# Tuning a minibinder against Mini-ribonuclease 3

The target is Mini-ribonuclease 3 from Erysipelotrichales.

Target sequence: MRPELINASVLAYLGDSIFEVLVRDYLVKESGFVKPNDLQREAVKYVSASSHAAFMHDMLDEEFFSADEVGTYKRGRNTKGSKNESLDHMHSTGFEAVIGTLYLEENFDRIKVIFERYKQYINNK

Starting minibinder: DSDSDSEITEEDLIEIAEEFLEAFQRSMRRARRHGFPELERLLRRFLFRHFRDIFRYLRRLLRRQRRRQ

Predicted starting complex, target first:
Amino acid sequence: MRPELINASVLAYLGDSIFEVLVRDYLVKESGFVKPNDLQREAVKYVSASSHAAFMHDMLDEEFFSADEVGTYKRGRNTKGSKNESLDHMHSTGFEAVIGTLYLEENFDRIKVIFERYKQYINNK
Amino acid sequence: DSDSDSEITEEDLIEIAEEFLEAFQRSMRRARRHGFPELERLLRRFLFRHFRDIFRYLRRLLRRQRRRQ
């Protein structure tokens, strides 16, 4: 499947699903929280649009992403023209498009690298 | 109250599994609407694999708790 031929909003939907599962799996196994309500509340910290946006801003400044990943991020960021959409949601859509694209490319090692960096980012903030 | 019990219950396991299933079904509906059968297949495999792993982990944890009781 060729990600460059797929609508970026679809890539973002895919990435959203994948990332949420990665977060929840991590929290169930490694966070120390065991009750569903605690897990859900903690998950919000990782899947919020504001957290995605902050991560993208700082990681772009650090040149953490490849040129192809930056291009994908921009495609995802620009897919929604809603006047009511927040800047955080636009950036989050860009982040999710990167994850969705990497998944379609079967680049699971890169997704793992991004997720490990993301966990460090959330926990050190 | 039961709030002092930080141990997982069977009801907690079911609730977590239901949350994953709901997310899975939502993702499948979105993939289907966009007409990408390979995307739907890849998502299904990914979600099922992680659900299975999480379920096995939670079941193991519950069994460990029951042996202490």

Every structure here is computed, and every effect comes from comparing predicted interfaces rather than from a measurement.

## Around the target's V28 and P36

The first round makes the binder substitution L58G, which is predicted to strongly disfavor complex formation. In the starting design, L58 sits on the binder's second helix and rests against the target's V28. With glycine there, the model cannot place the binder reliably. Glycine has no side chain to cover a valine and tends to loosen helices, so either effect could be responsible. The starting design remains the current lead.

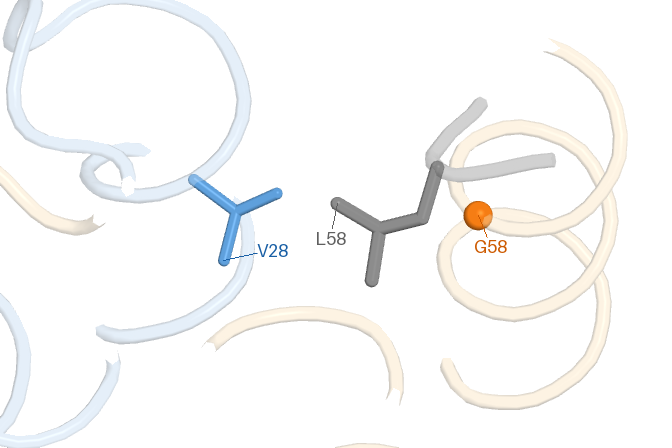
L58G beside the target's V28, overlaid on the earlier pose, with the old side chain in gray, the new residue in orange and the target's residues in blue. Only one of the repeated predictions is pictured each time, with dashes for its possible hydrogen bonds; some don't hold up in repeat predictions, and the text doesn't count them.

Following L58P, at the same position, the complex shows severely impaired binding in the prediction. The leucine that met the target's V28 is gone again, and no dependable arrangement of the two proteins emerges. Proline lacks the backbone hydrogen that a helix uses for its internal bonds, so it may also distort this stretch of the binder.

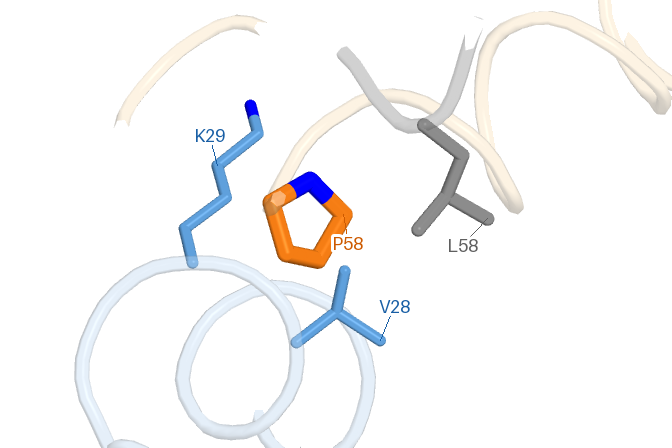
L58P laid onto the earlier pose, with the target's V28 and K29.

I16M, on the binder's first helix, probably impairs binding, and by a wide predicted margin. The original isoleucine nestles against the target's P36 and L39, while the methionine variant has no trustworthy docking position. Both side chains are hydrophobic, which suggests that shape matters here: a compact, branched residue may fit where a longer, more flexible one does not.

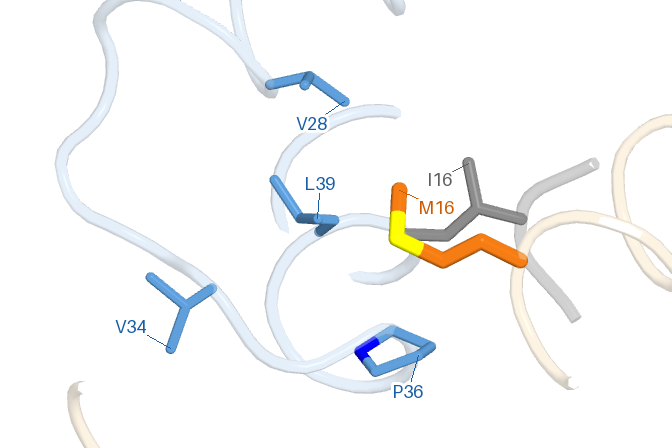
I16M among the target's V28, V34, P36 and L39.

In the model, I54N and Y57L together render the binder far less sticky toward the target. Both positions are on the second helix, where I54 lies against the target's D25 and Y57 covers its V28 and K29. The pair makes one side chain polar and strips the ring from the other, plausibly weakening that packing. The resulting complex is too uncertain to inspect, and this round cannot separate the two effects.

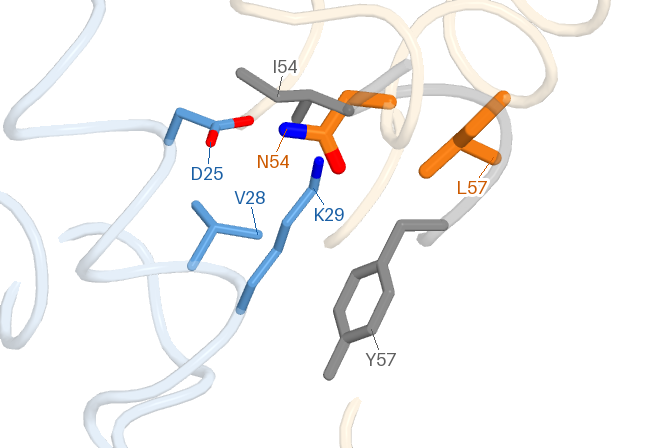
I54N and Y57L overlaid on the earlier pose, beside the target's D25, V28 and K29.

The way I see it, L58F is a large predicted loss for binding. Phenylalanine still offers a hydrophobic side chain where leucine touched the target's V28, yet the binder finds no convincing placement. With glycine, proline and an aromatic ring all faring badly, the position seems to need something of leucine's size and shape that also sits comfortably in a helix.

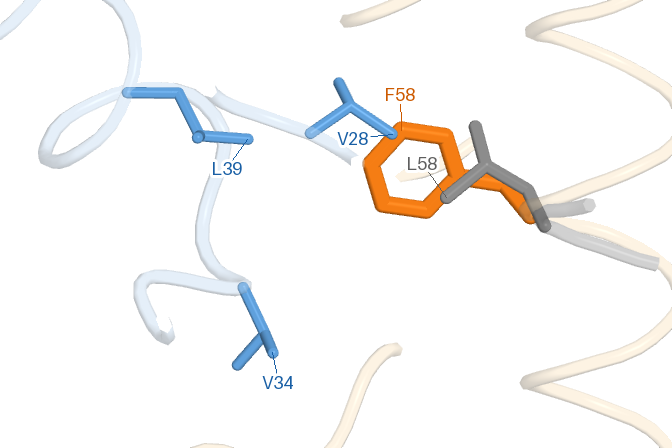
L58F with the target's V28, V34 and L39.

## Along the target's helical face, from Y13 to K29

Pairing R30F with F46L is predicted to heavily disfavor complex formation. On the binder's first helix, R30 leans on the target's Y13 and forms a salt bridge, a pairing of opposite charges, with its D16. On the second helix, F46 meets the target's I18, V21 and Y103. The variant gives up both a positive charge and a broad ring over that hydrophobic patch. Either could matter, but there is no reliable structure to consult, and the starting design is still the current lead.

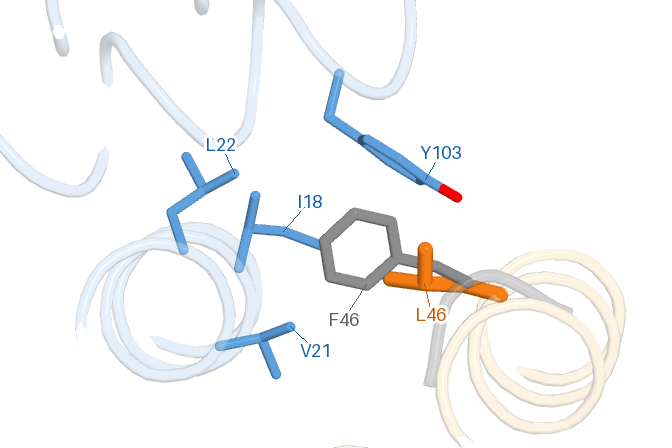
F46L facing the target's I18, V21, L22 and Y103.

Following S27H, the complex shows greatly improved predicted binding. The serine, on the first helix, makes a hydrogen bond to the target's S17. Histidine keeps that partner, adds a hydrogen bond to the target's E20, and lies against its D16 and S17. A larger polar side chain appears to suit this acidic spot, filling space while supplying hydrogen bonds.

There are shifts elsewhere too. The binder's L43 moves from the target's L14 to its S17, and the binder's I54 picks up the target's V28. S27H is carried forward in the current lead.

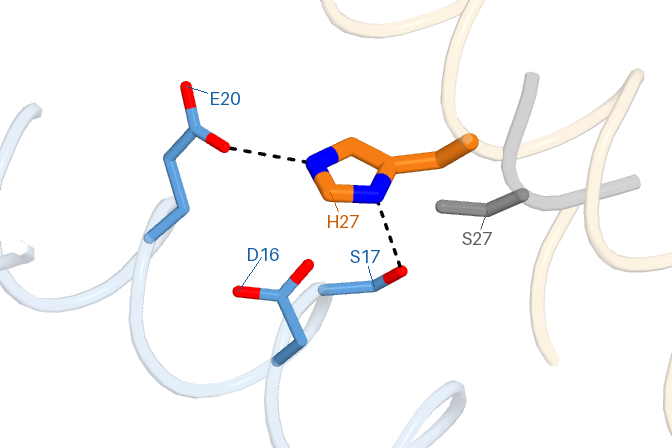
S27H with the target's D16, S17 and E20.

Y57L, now made alone, is expected to impair binding severely. The tyrosine spans the target's V28 and K29, and with leucine the model no longer settles on a bound arrangement. A broad ring may cover the valine and the lysine's hydrocarbon stem better than leucine can. Y57L could therefore have been enough to sink its earlier pairing with I54N, although that does not clear the asparagine.

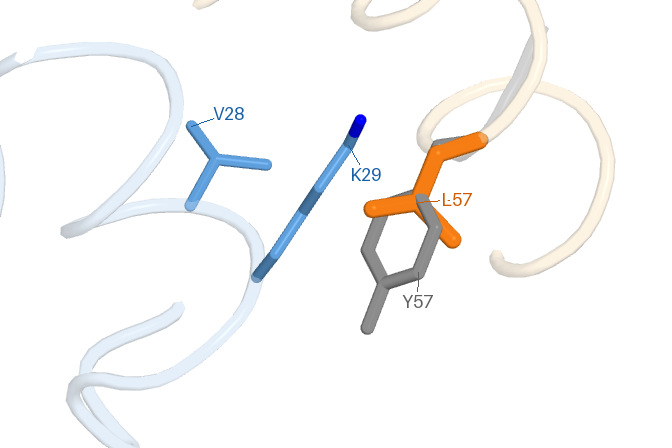
Y57L superimposed on the earlier pose, next to the target's V28 and K29.

As modelled, H27N with L39W leaves the binder much less sticky toward the target. In the current lead, H27 engages the target's D16, S17 and E20, while the binder's L39, on the second helix, touches the target's L14. Asparagine may be too short to stand in for histidine, and tryptophan may be too bulky for its site. Both ideas are tentative, since the substitutions arrive together and the variant's placement is unresolved.

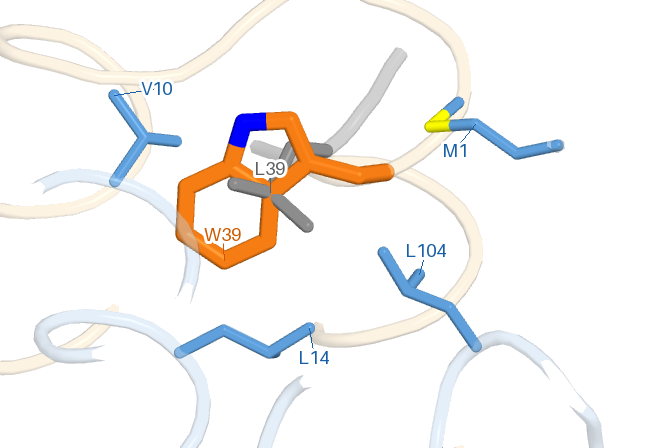
The binder's L39W among the target's M1, V10, L14 and L104.

I read I54M as a loss for predicted binding. Isoleucine here contacts both D25 and V28 on the target, whereas methionine keeps only V28. The binder's F20 gains contact with the target's V21, apparently without making up the difference. As at binder position 16, a branched side chain seems to fit better than a flexible one of similar greasiness.

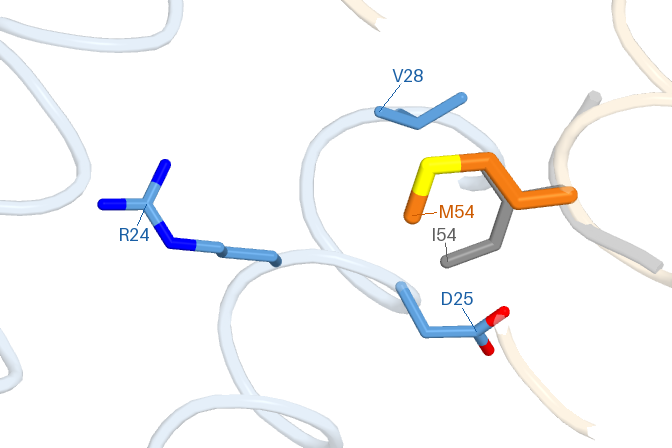
I54M alongside the target's R24, D25 and V28.

## The binder's N-terminal loop and first helix

D1N likely favors complex formation, according to the prediction. Neither aspartate nor asparagine at the tip of the binder's opening loop makes lasting contact with the target, so local contacts do not explain the result. The differences appear farther away: the binder's L43, F51 and I54 gain packing against the target's Y13, V21 and R24, respectively, while the binder's I16 loses the target's L39. D1N joins S27H in the current lead.

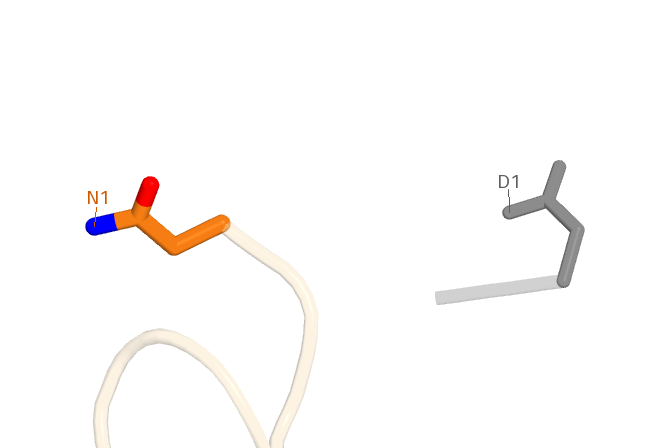
D1N, with the old binder laid onto the new pose and no target residue near enough to draw.

Following E15Q, the modelled complex shows essentially unchanged binding. This first-helix glutamate rests on the target's P36. Glutamine does the same and adds a hydrogen bond to the target's N37. An extra hydrogen bond need not bring a net gain, perhaps because both groups could otherwise bond with water. The substitution is not kept.

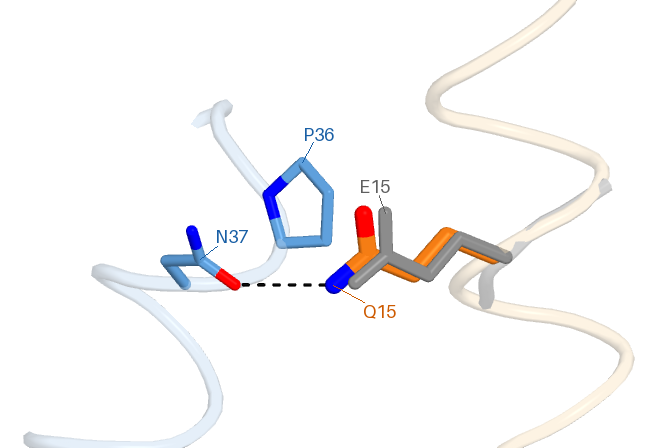
E15Q beside the target's P36 and N37.

R26I probably impairs binding, judging by the computed complex. The arginine, on the first helix, forms a salt bridge with the target's E20, although it also lies close to the target's positively charged R24. Isoleucine makes no consistent contact, and the binder's A31 and L43 both lose their packing against the target's Y13. The salt bridge seems to be worth more than any relief from the neighboring like charge.

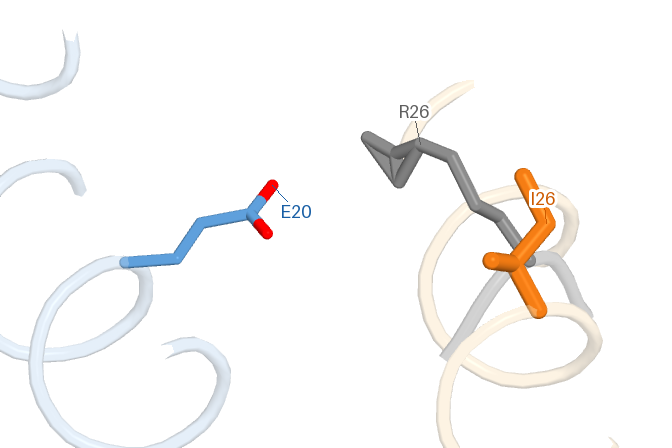
R26I with the target's E20.

In the prediction, D5M makes the binder hardly more or less sticky toward the target. The aspartate, in the opening loop, only grazes the target's K35, and methionine finds no regular partner. There appears to be little interaction to lose at this position, and the current lead keeps D5.

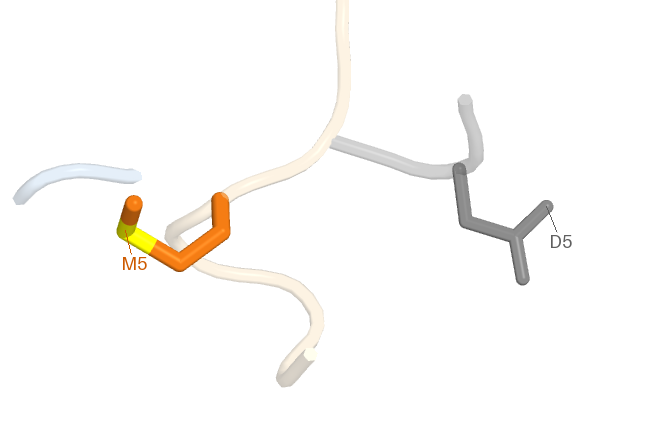
D5M, with the old binder superimposed on the new pose and no target residue within drawing range.

## The target's Y13 patch and P36 edge

To my eye, I16Y combined with H27N is a major predicted loss for binding. Beforehand, the binder's I16 touches the target's P36, and its H27 hydrogen-bonds to the target's S17 and E20. Afterward, the model offers no credible binding geometry. Tyrosine could crowd the first site, and asparagine could fall short at the second. H27N has now appeared in two poor variants, but never alone, so its own cost is unknown.

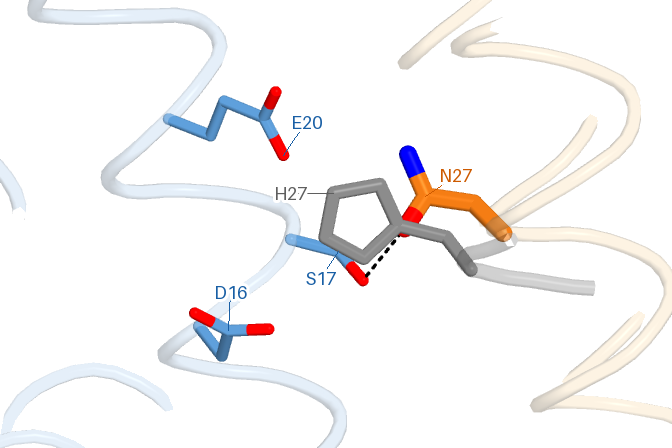
H27N near the target's D16, S17 and E20.

H27Y together with F36M is computed to disfavor complex formation. The tyrosine looks well connected: it lies against the target's Y13, D16, S17 and E20, hydrogen-bonds to both of those acids, and makes a backbone hydrogen bond with Y13. The binder's A31 also gains a backbone hydrogen bond to that target tyrosine.

However, the binder's R26 loses its salt bridge to the target's E20. In the loop between the binder's helices, F36 had reached the target's M1 and I6, and methionine retains only I6. Either loss might outweigh the new bonds, and neither substitution can be blamed alone. A busier set of contacts at one position does not guarantee a better design.

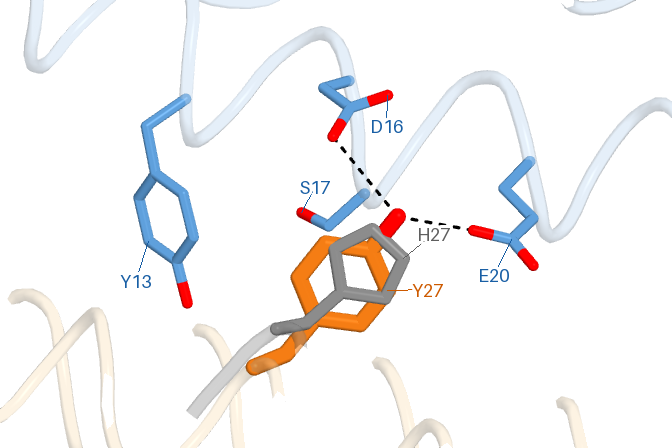
H27Y surrounded by the target's Y13, D16, S17 and E20.

After E15L, the complex shows about the same predicted binding. Leucine sits against the target's P36 just as glutamate does. Taken with E15Q, this suggests that the contact needs a little side-chain surface and is fairly indifferent to charge. The current lead retains E15.

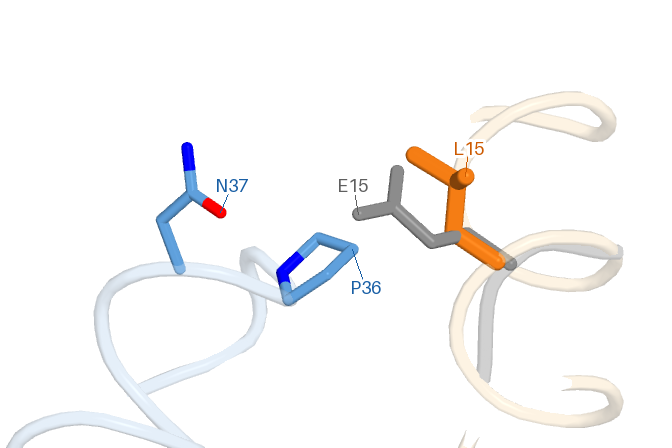
E15L next to the target's P36 and N37.

E19Q with L39V is expected to improve binding. The binder's E19, on the first helix, began with a salt bridge to the target's R24, but in the current lead it merely brushes the target's P36 and Q40. Glutamine hydrogen-bonds to the backbone of that proline. Its amide can donate a hydrogen bond to a backbone carbonyl, which a charged glutamate cannot.

On the second helix, the binder's L39 touches the target's M1 and L104, while valine meets its M1, V10, Y13 and L14. The shorter, branched side chain may settle more snugly into this hydrophobic patch. Elsewhere, the binder's I16 regains the target's L39 and its H27 packs against the target's E20, while its F36 and I54 let go of the target's M1 and R24, respectively. The credit cannot be divided, and both substitutions enter the current lead.

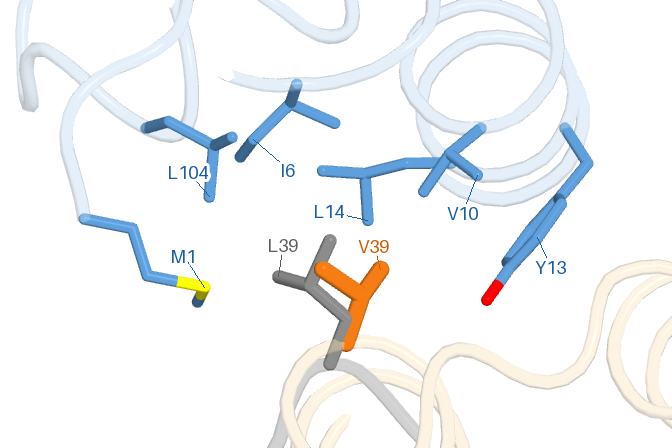
The binder's L39V among the target's M1, I6, V10, Y13, L14 and L104.

In the model, D3P plus E15Q leaves the binder about as sticky toward the target as before. Binder position 3, in the opening loop, has no persistent target contact as either aspartate or proline. Glutamine at position 15 preserves the packing against the target's P36, this time without a hydrogen bond to its N37. Neither substitution is carried forward.

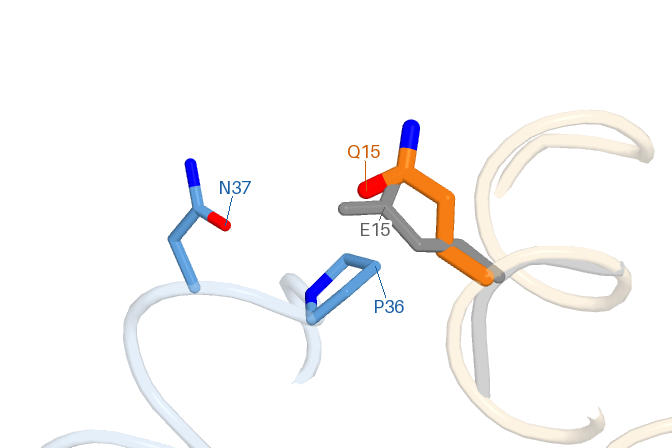
E15Q with the target's P36 and N37.

## The whole interface

The best design overall carries D1N, E19Q, S27H and L39V. Its interface is modelled with confidence, and it is predicted to bind far better than the starting design.

Final minibinder: NSDSDSEITEEDLIEIAEQFLEAFQRHMRRARRHGFPEVERLLRRFLFRHFRDIFRYLRRLLRRQRRRQ

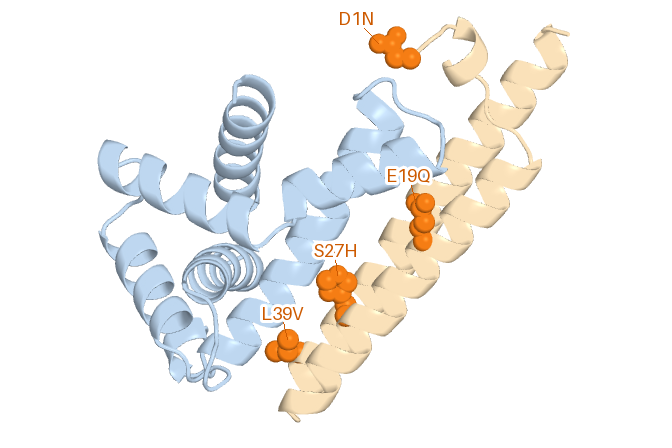
The whole final complex, with the target in pale blue, the binder in pale orange and the side chains that differ from the start as orange spheres.

The predictions favor a binder that meets the target's acidic D16 and E20 with positive charges and hydrogen bonds. Histidine at binder position 27 is the clearest single gain, bonding to the target's S17 and E20. It is flanked by the binder's R26, which pairs with the target's E20, and by its R30, which pairs with the target's D16 and E96.

Around this polar center, the predictions favor closely fitted hydrophobic side chains. That means isoleucine at binder position 16 against the target's P36 and L39, and the binder's I54, Y57 and L58 gathered around the target's V28. The best design also keeps aromatic rings at binder positions 36 and 46, the first over the target's I6 and V10 and the second over its I18, V21 and Y103, though neither was changed alone. A hydrogen-bond donor at binder position 19 and a compact valine at 39 are favored as a pair. Asparagine is preferred at binder position 1 for no evident reason, while positions 3, 5 and 15 tolerate the replacements tried.

The changes to avoid, by these predictions, are glycine, proline or phenylalanine at binder position 58, methionine at 16 or 54, leucine at 57, and trading the arginine at 26 for isoleucine. On this target, a hydrophobic side chain appears to need a matching shape as well.